# Minibinder substitutions against a RimJ/RimL family acetyltransferase

The target is a RimJ/RimL family protein N-acetyltransferase from Microbacteriaceae.

Target sequence: MIPATLTTARLRLDAISSADNDAVFEYCNDTDLQGYVPVPVPYTHQAAASYTEGYAPKAPWLWAIRLLEEQRLLGVIELKPHELRSAELGYWLGDPHRGQGIMTEAAMAVIDFGFSADGAALAHIDWCAVVGNIGSATVAQKIGMRYEGLRRQSLPHRDRRLDAWFASILSTDDREPQTGWPL

Starting binder sequence: SSFMEKGSDEDFEYFLNFLYTDSGVSFEGLSREEYLEKYKNASEEEKKKMKEKLEKALDKAFSSMSAAGLDD

In silico complex, binder last:
Amino acid sequence: MIPATLTTARLRLDAISSADNDAVFEYCNDTDLQGYVPVPVPYTHQAAASYTEGYAPKAPWLWAIRLLEEQRLLGVIELKPHELRSAELGYWLGDPHRGQGIMTEAAMAVIDFGFSADGAALAHIDWCAVVGNIGSATVAQKIGMRYEGLRRQSLPHRDRRLDAWFASILSTDDREPQTGWPL
Amino acid sequence: SSFMEKGSDEDFEYFLNFLYTDSGVSFEGLSREEYLEKYKNASEEEKKKMKEKLEKALDKAFSSMSAAGLDD
């Protein structure tokens, strides 16, 4: 499947392809990312190819994040469908590109598409992340997600289960940064 | 896909380890070691079917990747 191209002030969100394999390989070998996201370790070129060539074509709403005029993948953002007009928002950003508001900007465009009648026409978008993943939680907070709690040992990660934060946003909610987060 | 067309026995083991460790997946009620041994002894036709099953489990595991946007 090929997602609709989205644009922001400085970003282009479009389809992932095998041209992105080297960037995926580089960024998924980051130990901070690996601590919060269950990717194979060590991350290999075959893992990157399986992701970009195997998984991505089957995902309805999966975007590479790029600067407007550039081809290099900076990160990934996805809406993973649930039944009855819902999806889970997921994302990761390459280490050199963090701390610049890039993911918040991308995530706002994605939830606008998610809720739009001309887009995915969703009513509900949820999110979860391993407790301590402050960067991910900050993005979710800034786009207007409402924090819903900590669920003990709710996410498998390597050979154990980790605590996770959960949040959601409804199509009728404002998208202002929210209070009530354990940040 | 690249895994279906080019995946070696070593690639199969690599992804099998990941699935059993990180995703809590098991195949046919077998341990990781038992399933890997079954794969190594399988005909080429059966190996293809086992790769297809593994790829479907990988797709599910990849769809579980969420929330690594460190910093703003």

Every statement about binding here comes from evaluating the interfaces of predicted structures, so neither the structures nor the outcomes are measured.

## The first helix and its neighboring loops

Trial 1 applies S2N/Y14F to the starting design, and predicted binding is far weaker. Binder Ser2 only grazes the target, whereas Tyr14 lies against target Pro40, Thr44 and Ala47 and hydrogen bonds to the backbone of Pro42 and Thr44. Phenylalanine keeps the ring but lacks the hydroxyl, a plausible cause of the loss. However, the variant cannot be placed reliably on the target and two residues change, so this remains an inference. The starting design stays the baseline.

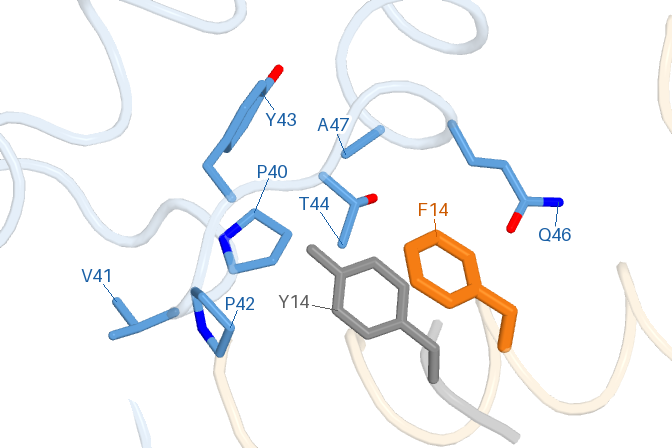
Binder Y14F near target Pro40, Pro42, Thr44 and Ala47, with the old side chain in gray, the new one in orange and target residues in blue. Only one of the repeated predictions is pictured each time, with dashes for its possible hydrogen bonds; the text goes by what most predictions agree on, which may be fewer bonds.

In trial 2, F15L/T21D ranks worse than the baseline and is dropped. Binder Phe15 covers target Gln46 and Ala47, while the smaller leucine reaches only Gln46. Binder Thr21 rests against target Arg158 and Asp159, which aspartate hardly meets: its charge might suit the arginine but would repel the neighboring acid. Binder Phe18 also loses target Pro38. Either substitution could be responsible.

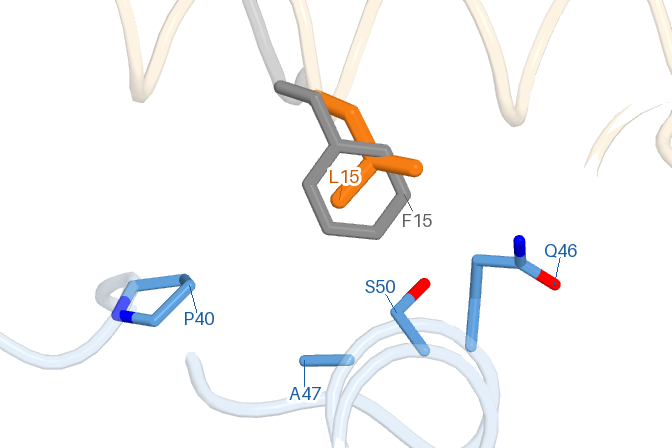
Binder F15L beside target Gln46 and Ala47.

Trial 3 introduces S23M/G69A, which is expected to enhance affinity. Binder Ser23, in the loop after the first helix, has no consistent partner, but methionine reaches target Pro38. In the C-terminal tail, Gly69 only brushes the target, and the added methyl group of alanine meets target Tyr91. Each substitution adds nonpolar contact, so the gain cannot be assigned to one. Both enter the baseline.

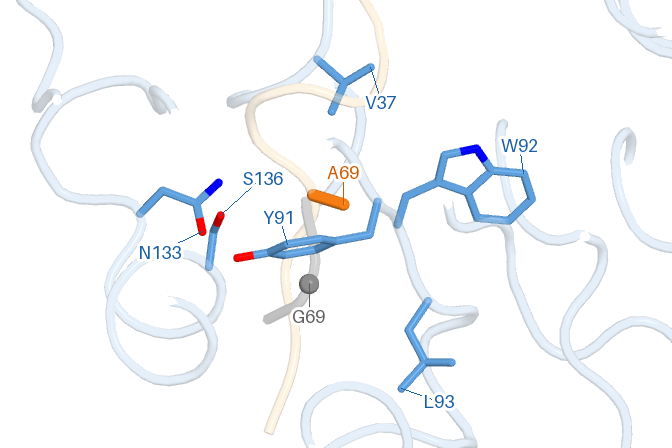
Binder G69A near target Tyr91, Trp92 and Ser136.

## The C-terminal tail

With D71F/D72N, trial 4 is predicted to stabilize the complex, and the pair is carried forward. Binder Asp71 makes only glancing contacts in the baseline, while phenylalanine settles against target Arg98, whose long side chain and flat guanidinium group suit an aromatic ring. Binder Asp72 hydrogen bonds to target Thr104 and the Gly101 backbone and forms a salt bridge with Lys142. Asparagine gives these up and lies against target Val139, and binder Phe18 loses its contact with target Pro38. The new packing, or the removal of two charges that are costly to bury, may outweigh those losses.

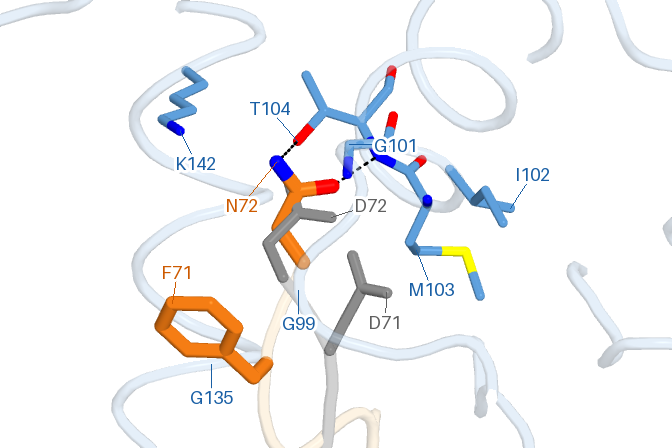
Binder D71F/D72N near target Gly101, Thr104 and Lys142.

Trial 5 tests L70Y/N72S and ranks about level with the baseline, so it is not adopted. Binder Leu70 touches target Tyr36 in this model. Tyrosine instead lies among target Leu93, Arg98, Met103, Gly135 and Val139, with backbone hydrogen bonds to Gly135 and Ser136. Meanwhile, serine gives up the contact of binder Asn72 with target Val139, and binder Ala69 loses target Tyr91. Gains and losses may cancel, or the tail may simply have several comparable placements.

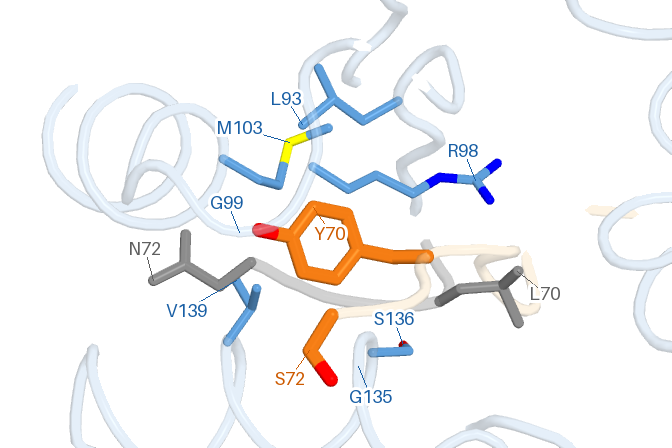
Binder L70Y/N72S around target Leu93, Arg98, Met103 and Val139.

## Aromatic residues of the helices and tail

The F18H/L58F variant of trial 6 is expected to be a much weaker binder and is set aside. Histidine meets target Val39 and Pro40 just as binder Phe18 does, and position 58, in the third helix, only skims target Ser50 with either side chain. These local contacts do not explain the drop. Elsewhere, binder Asp22, Phe62 and Ser63 lose packing with target Arg158, Ser50 and Tyr55, respectively, while binder Ala69 gains target Ser136. A polar ring may fit the nonpolar patch poorly, or the bulkier Phe58 may shift the helices.

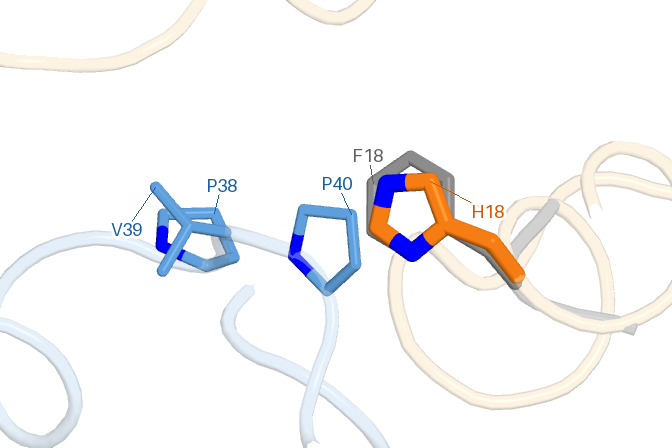
Binder F18H against target Pro38, Val39 and Pro40.

Trial 7, F15S/F71T, is predicted to destabilize the complex severely, and the baseline stands. Binder Phe15 covers target Gln46, Ala47 and Ser50, and binder Phe71 leans on target Arg98. Small polar side chains replace both rings, and the prediction no longer settles on a trustworthy arrangement. Lost aromatic surface is a likely cause, though the two sites cannot be separated.

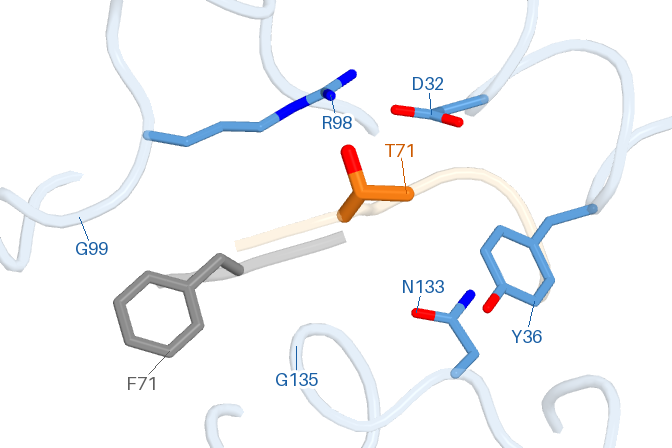
Binder F71T near target Arg98 and Gly99, with the variant laid onto the earlier design's pose.

Trial 8 makes the single substitution F62Y, and predicted binding is stronger. Binder Phe62, in the third helix, sits against target Ser50, Tyr51 and Tyr55. Tyrosine preserves all of this and adds a hydrogen bond to Ser50. Binder Phe18 also regains target Pro38, and binder Ala67 picks up target Trp127. The hydroxyl probably helps because it finds a polar partner without sacrificing the fit of the ring. This design becomes the baseline.

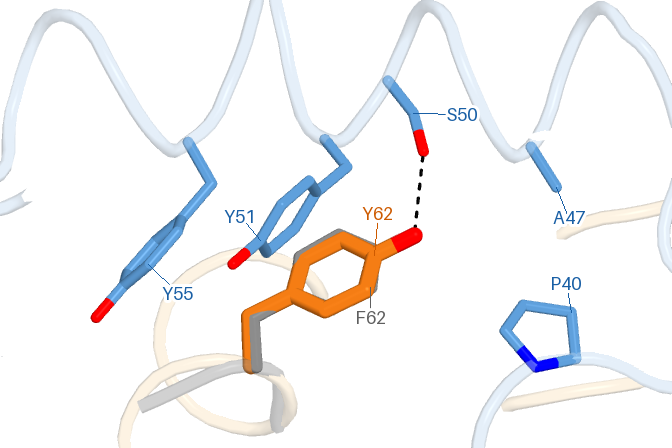
Binder F62Y beside target Ser50, Tyr51 and Tyr55.

In trial 9, A68F/L70V is expected to leave affinity about the same and is not kept. Like binder Ala68, phenylalanine touches target Val37 and Trp92 and keeps a backbone hydrogen bond with Tyr91, but it loses the bond to Asn133. Binder Leu70 now lies against target Tyr91, Leu93 and Met103, with backbone bonds to Gly135 and Ser136; valine trades these for contact with Trp92. Binder Asn72 also loses a backbone bond with target Gln100. That so much rearrangement matters so little suggests an adaptable tail.

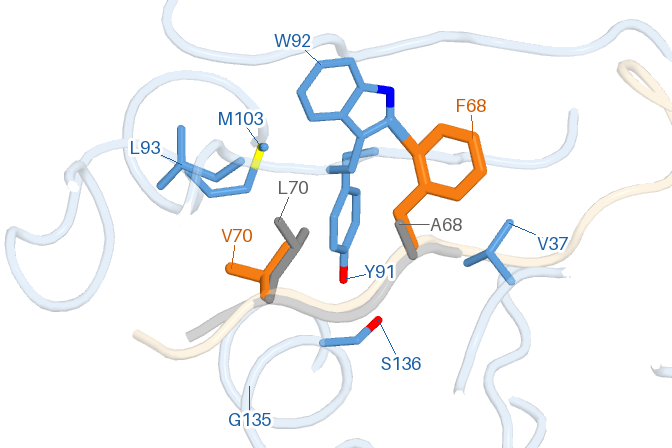
Binder A68F/L70V near target Val37, Tyr91, Trp92 and Leu93.

F18M, in trial 10, is expected to reduce affinity and is discarded. Binder Phe18 spans target Pro38, Val39 and Pro40, but methionine reaches only Pro40. Nearby, binder Tyr14 loses target Pro40, Ala47 and its hydrogen bond to Pro42, as it and binder Asp11 pick up contacts with target Gln46. Nonpolar character alone seems insufficient here: the broad, rigid phenyl ring may both cover the patch and help seat Tyr14.

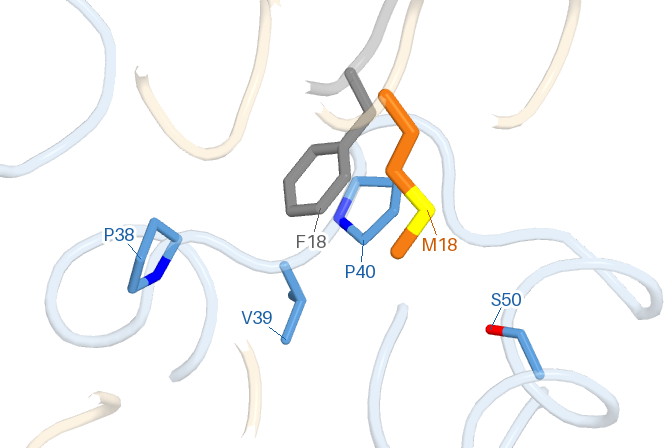
Binder F18M against target Pro38, Val39 and Pro40.

## The third helix and the loop that follows

Trial 11 tries L70D alone, and predicted binding is essentially unchanged, so the baseline keeps leucine. Aspartate loses the packing of binder Leu70 against target Tyr91, Leu93 and Met103, along with its backbone bonds to Gly135 and Ser136, and only skirts that region. Those losses would suggest a penalty, yet none appears. Position 70 probably contributes less than its contacts imply.

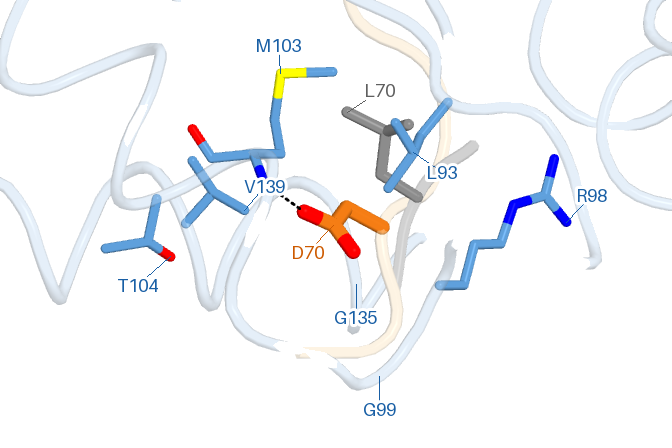
Binder L70D near target Leu93, Arg98, Met103 and Gly135.

The S63F/L70T pair in trial 12 ranks alongside the baseline and is not taken up. Binder Ser63 touches target Tyr55, and its backbone hydrogen bonds to Lys80. Phenylalanine retains both and adds packing with target Lys80 and His82. Threonine leaves the contacts of binder Leu70 for packing and a hydrogen bond with target Arg98. Elsewhere, binder Tyr62 and Ser66 lose packing with target Ser50 and Leu155, and binder Asn72 loses a bond to target Thr104. The extra ring appears to fit, with no net benefit in this pairing.

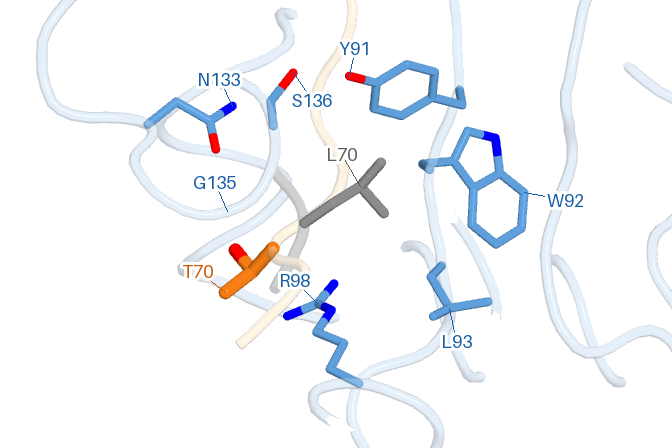
Binder L70T near target Tyr91, Leu93 and Arg98.

Trial 13 combines Y62W/M65Y, which ranks far worse and is dropped. Tryptophan keeps the partners of binder Tyr62, including the hydrogen bond to target Ser50, and adds Pro40. Binder Met65 lies along target Val37, Pro38 and Val39; tyrosine exchanges Pro38 for Tyr51 and loses the backbone bond to Lys80. Further along, binder Ser66 loses target Leu155, and binder Ala67 and Asn72 lose backbone bonds with target Cys128 and Gln100. Two enlarged side chains may push the loop out of position, but neither is tested alone.

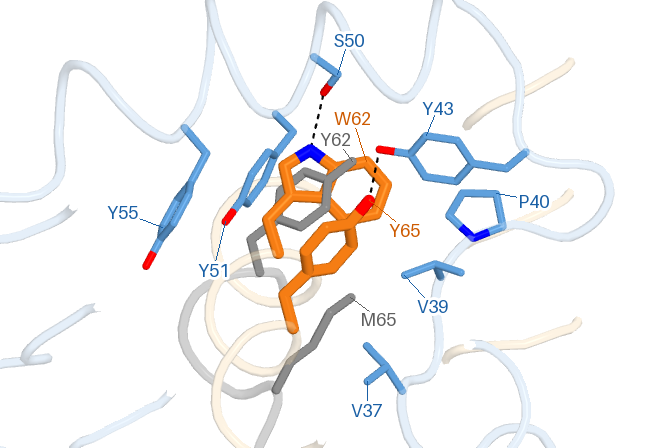
Binder Y62W/M65Y among target Val37, Val39, Ser50, Tyr51 and Tyr55.

## Contacts at binder positions 14 and 67

For Y14S, trial 14, predicted binding is much weaker, and the baseline is retained. Binder Tyr14 rests on target Pro40, Thr44 and Ala47 and hydrogen bonds to Thr44 and the Pro42 backbone. Serine makes no lasting contact, and binder Ala67 also loses target Tyr91. A hydroxyl apparently achieves little without the ring that supplies packing and carries it out to its partners.

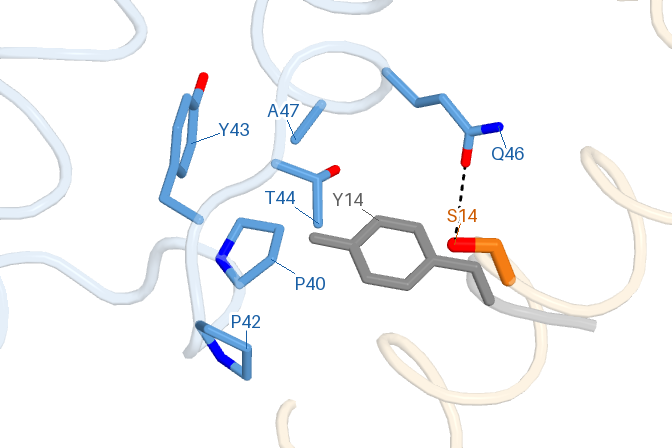
Binder Y14S near target Pro40, Pro42, Thr44 and Ala47.

Trial 15, A67G, is predicted to neither stabilize nor destabilize the complex appreciably, so alanine stays. Glycine loses the contacts of binder Ala67 with target Tyr91 and Trp127 but keeps its backbone hydrogen bond with Cys128. Neighboring binder Ala68 loses its backbone bond with target Tyr91. The methyl group therefore seems dispensable.

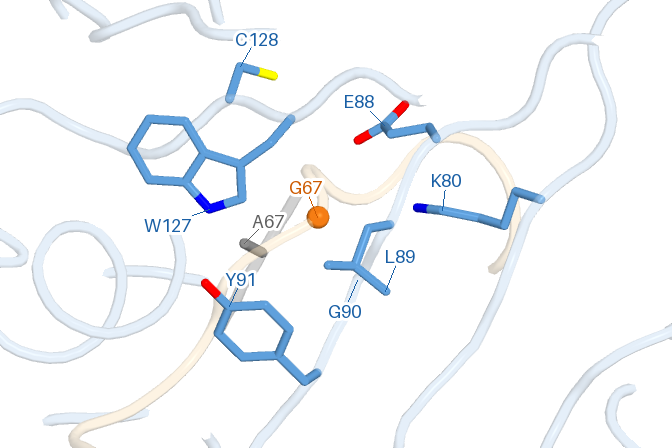
Binder A67G beside target Tyr91, Trp127 and Cys128.

In trial 16, Y14Q is expected to reduce affinity sharply and is not adopted. Glutamine is longer than serine and can form hydrogen bonds, yet it only brushes target Thr44 and Gln46, reproducing none of the packing or bonds of binder Tyr14. Binder Asn72 also loses bonds with target Gln100 and Thr104. Taken with the serine and phenylalanine variants, this suggests that the site needs both ring and hydroxyl, though the evidence on the hydroxyl comes from a paired substitution.

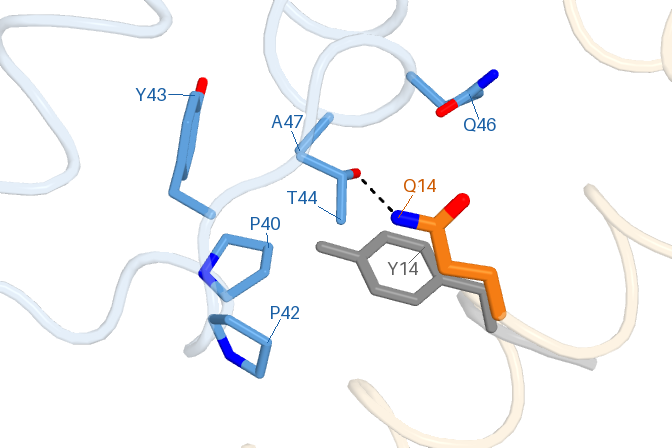
Binder Y14Q near target Pro42, Thr44 and Gln46.

## What the target asks of a binder

The best design is the baseline from trial 8, carrying S23M/F62Y/G69A/D71F/D72N. It ranks far better than the start, and its interface is predicted with confidence.

Final binder sequence: SSFMEKGSDEDFEYFLNFLYTDMGVSFEGLSREEYLEKYKNASEEEKKKMKEKLEKALDKAYSSMSAAALFN

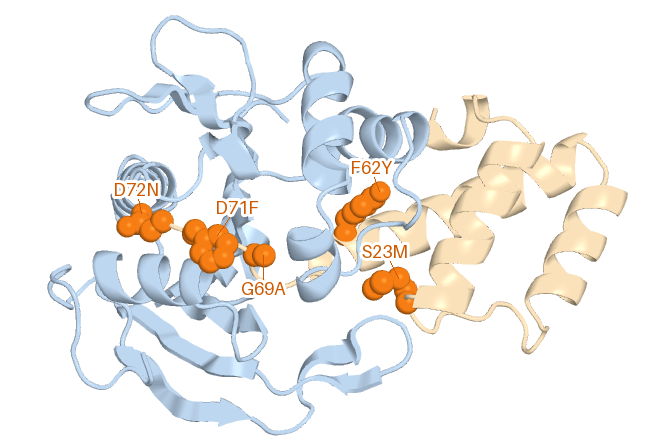
The whole final complex, with the target in pale blue, the binder in pale orange and side chains that differ from the start as orange spheres.

The predictions favor aromatic side chains on the binder's helices, facing the target's loop from Pro38 to Thr44 and the helix after it. Binder position 14 has the clearest preference, a tyrosine that packs against target Pro40 and bonds to Pro42 and Thr44. Position 18 favors phenylalanine across target Pro38, Val39 and Pro40, and position 62 favors tyrosine, pairing with target Ser50 while resting on Tyr51 and Tyr55. Phe15 is also worth keeping, although it changes only in paired substitutions.

Around this core, the predictions favor nonpolar contact from binder Met23, Ala69 and Phe71, and a neutral Asn72, all supported as pairs rather than individually. The tail makes many backbone hydrogen bonds in the final model, but its placement varies. Binder position 70 accepts aromatic, aliphatic, polar and acidic residues, and position 67 accepts glycine, without a predicted gain.

The predictions argue against small or flexible replacements for the helical aromatics, and against enlarging binder positions 62 and 65 together. Added bulk alone is no guarantee: the one gain traceable to a single substitution keeps a well-fitting ring and gives it a hydrogen bond.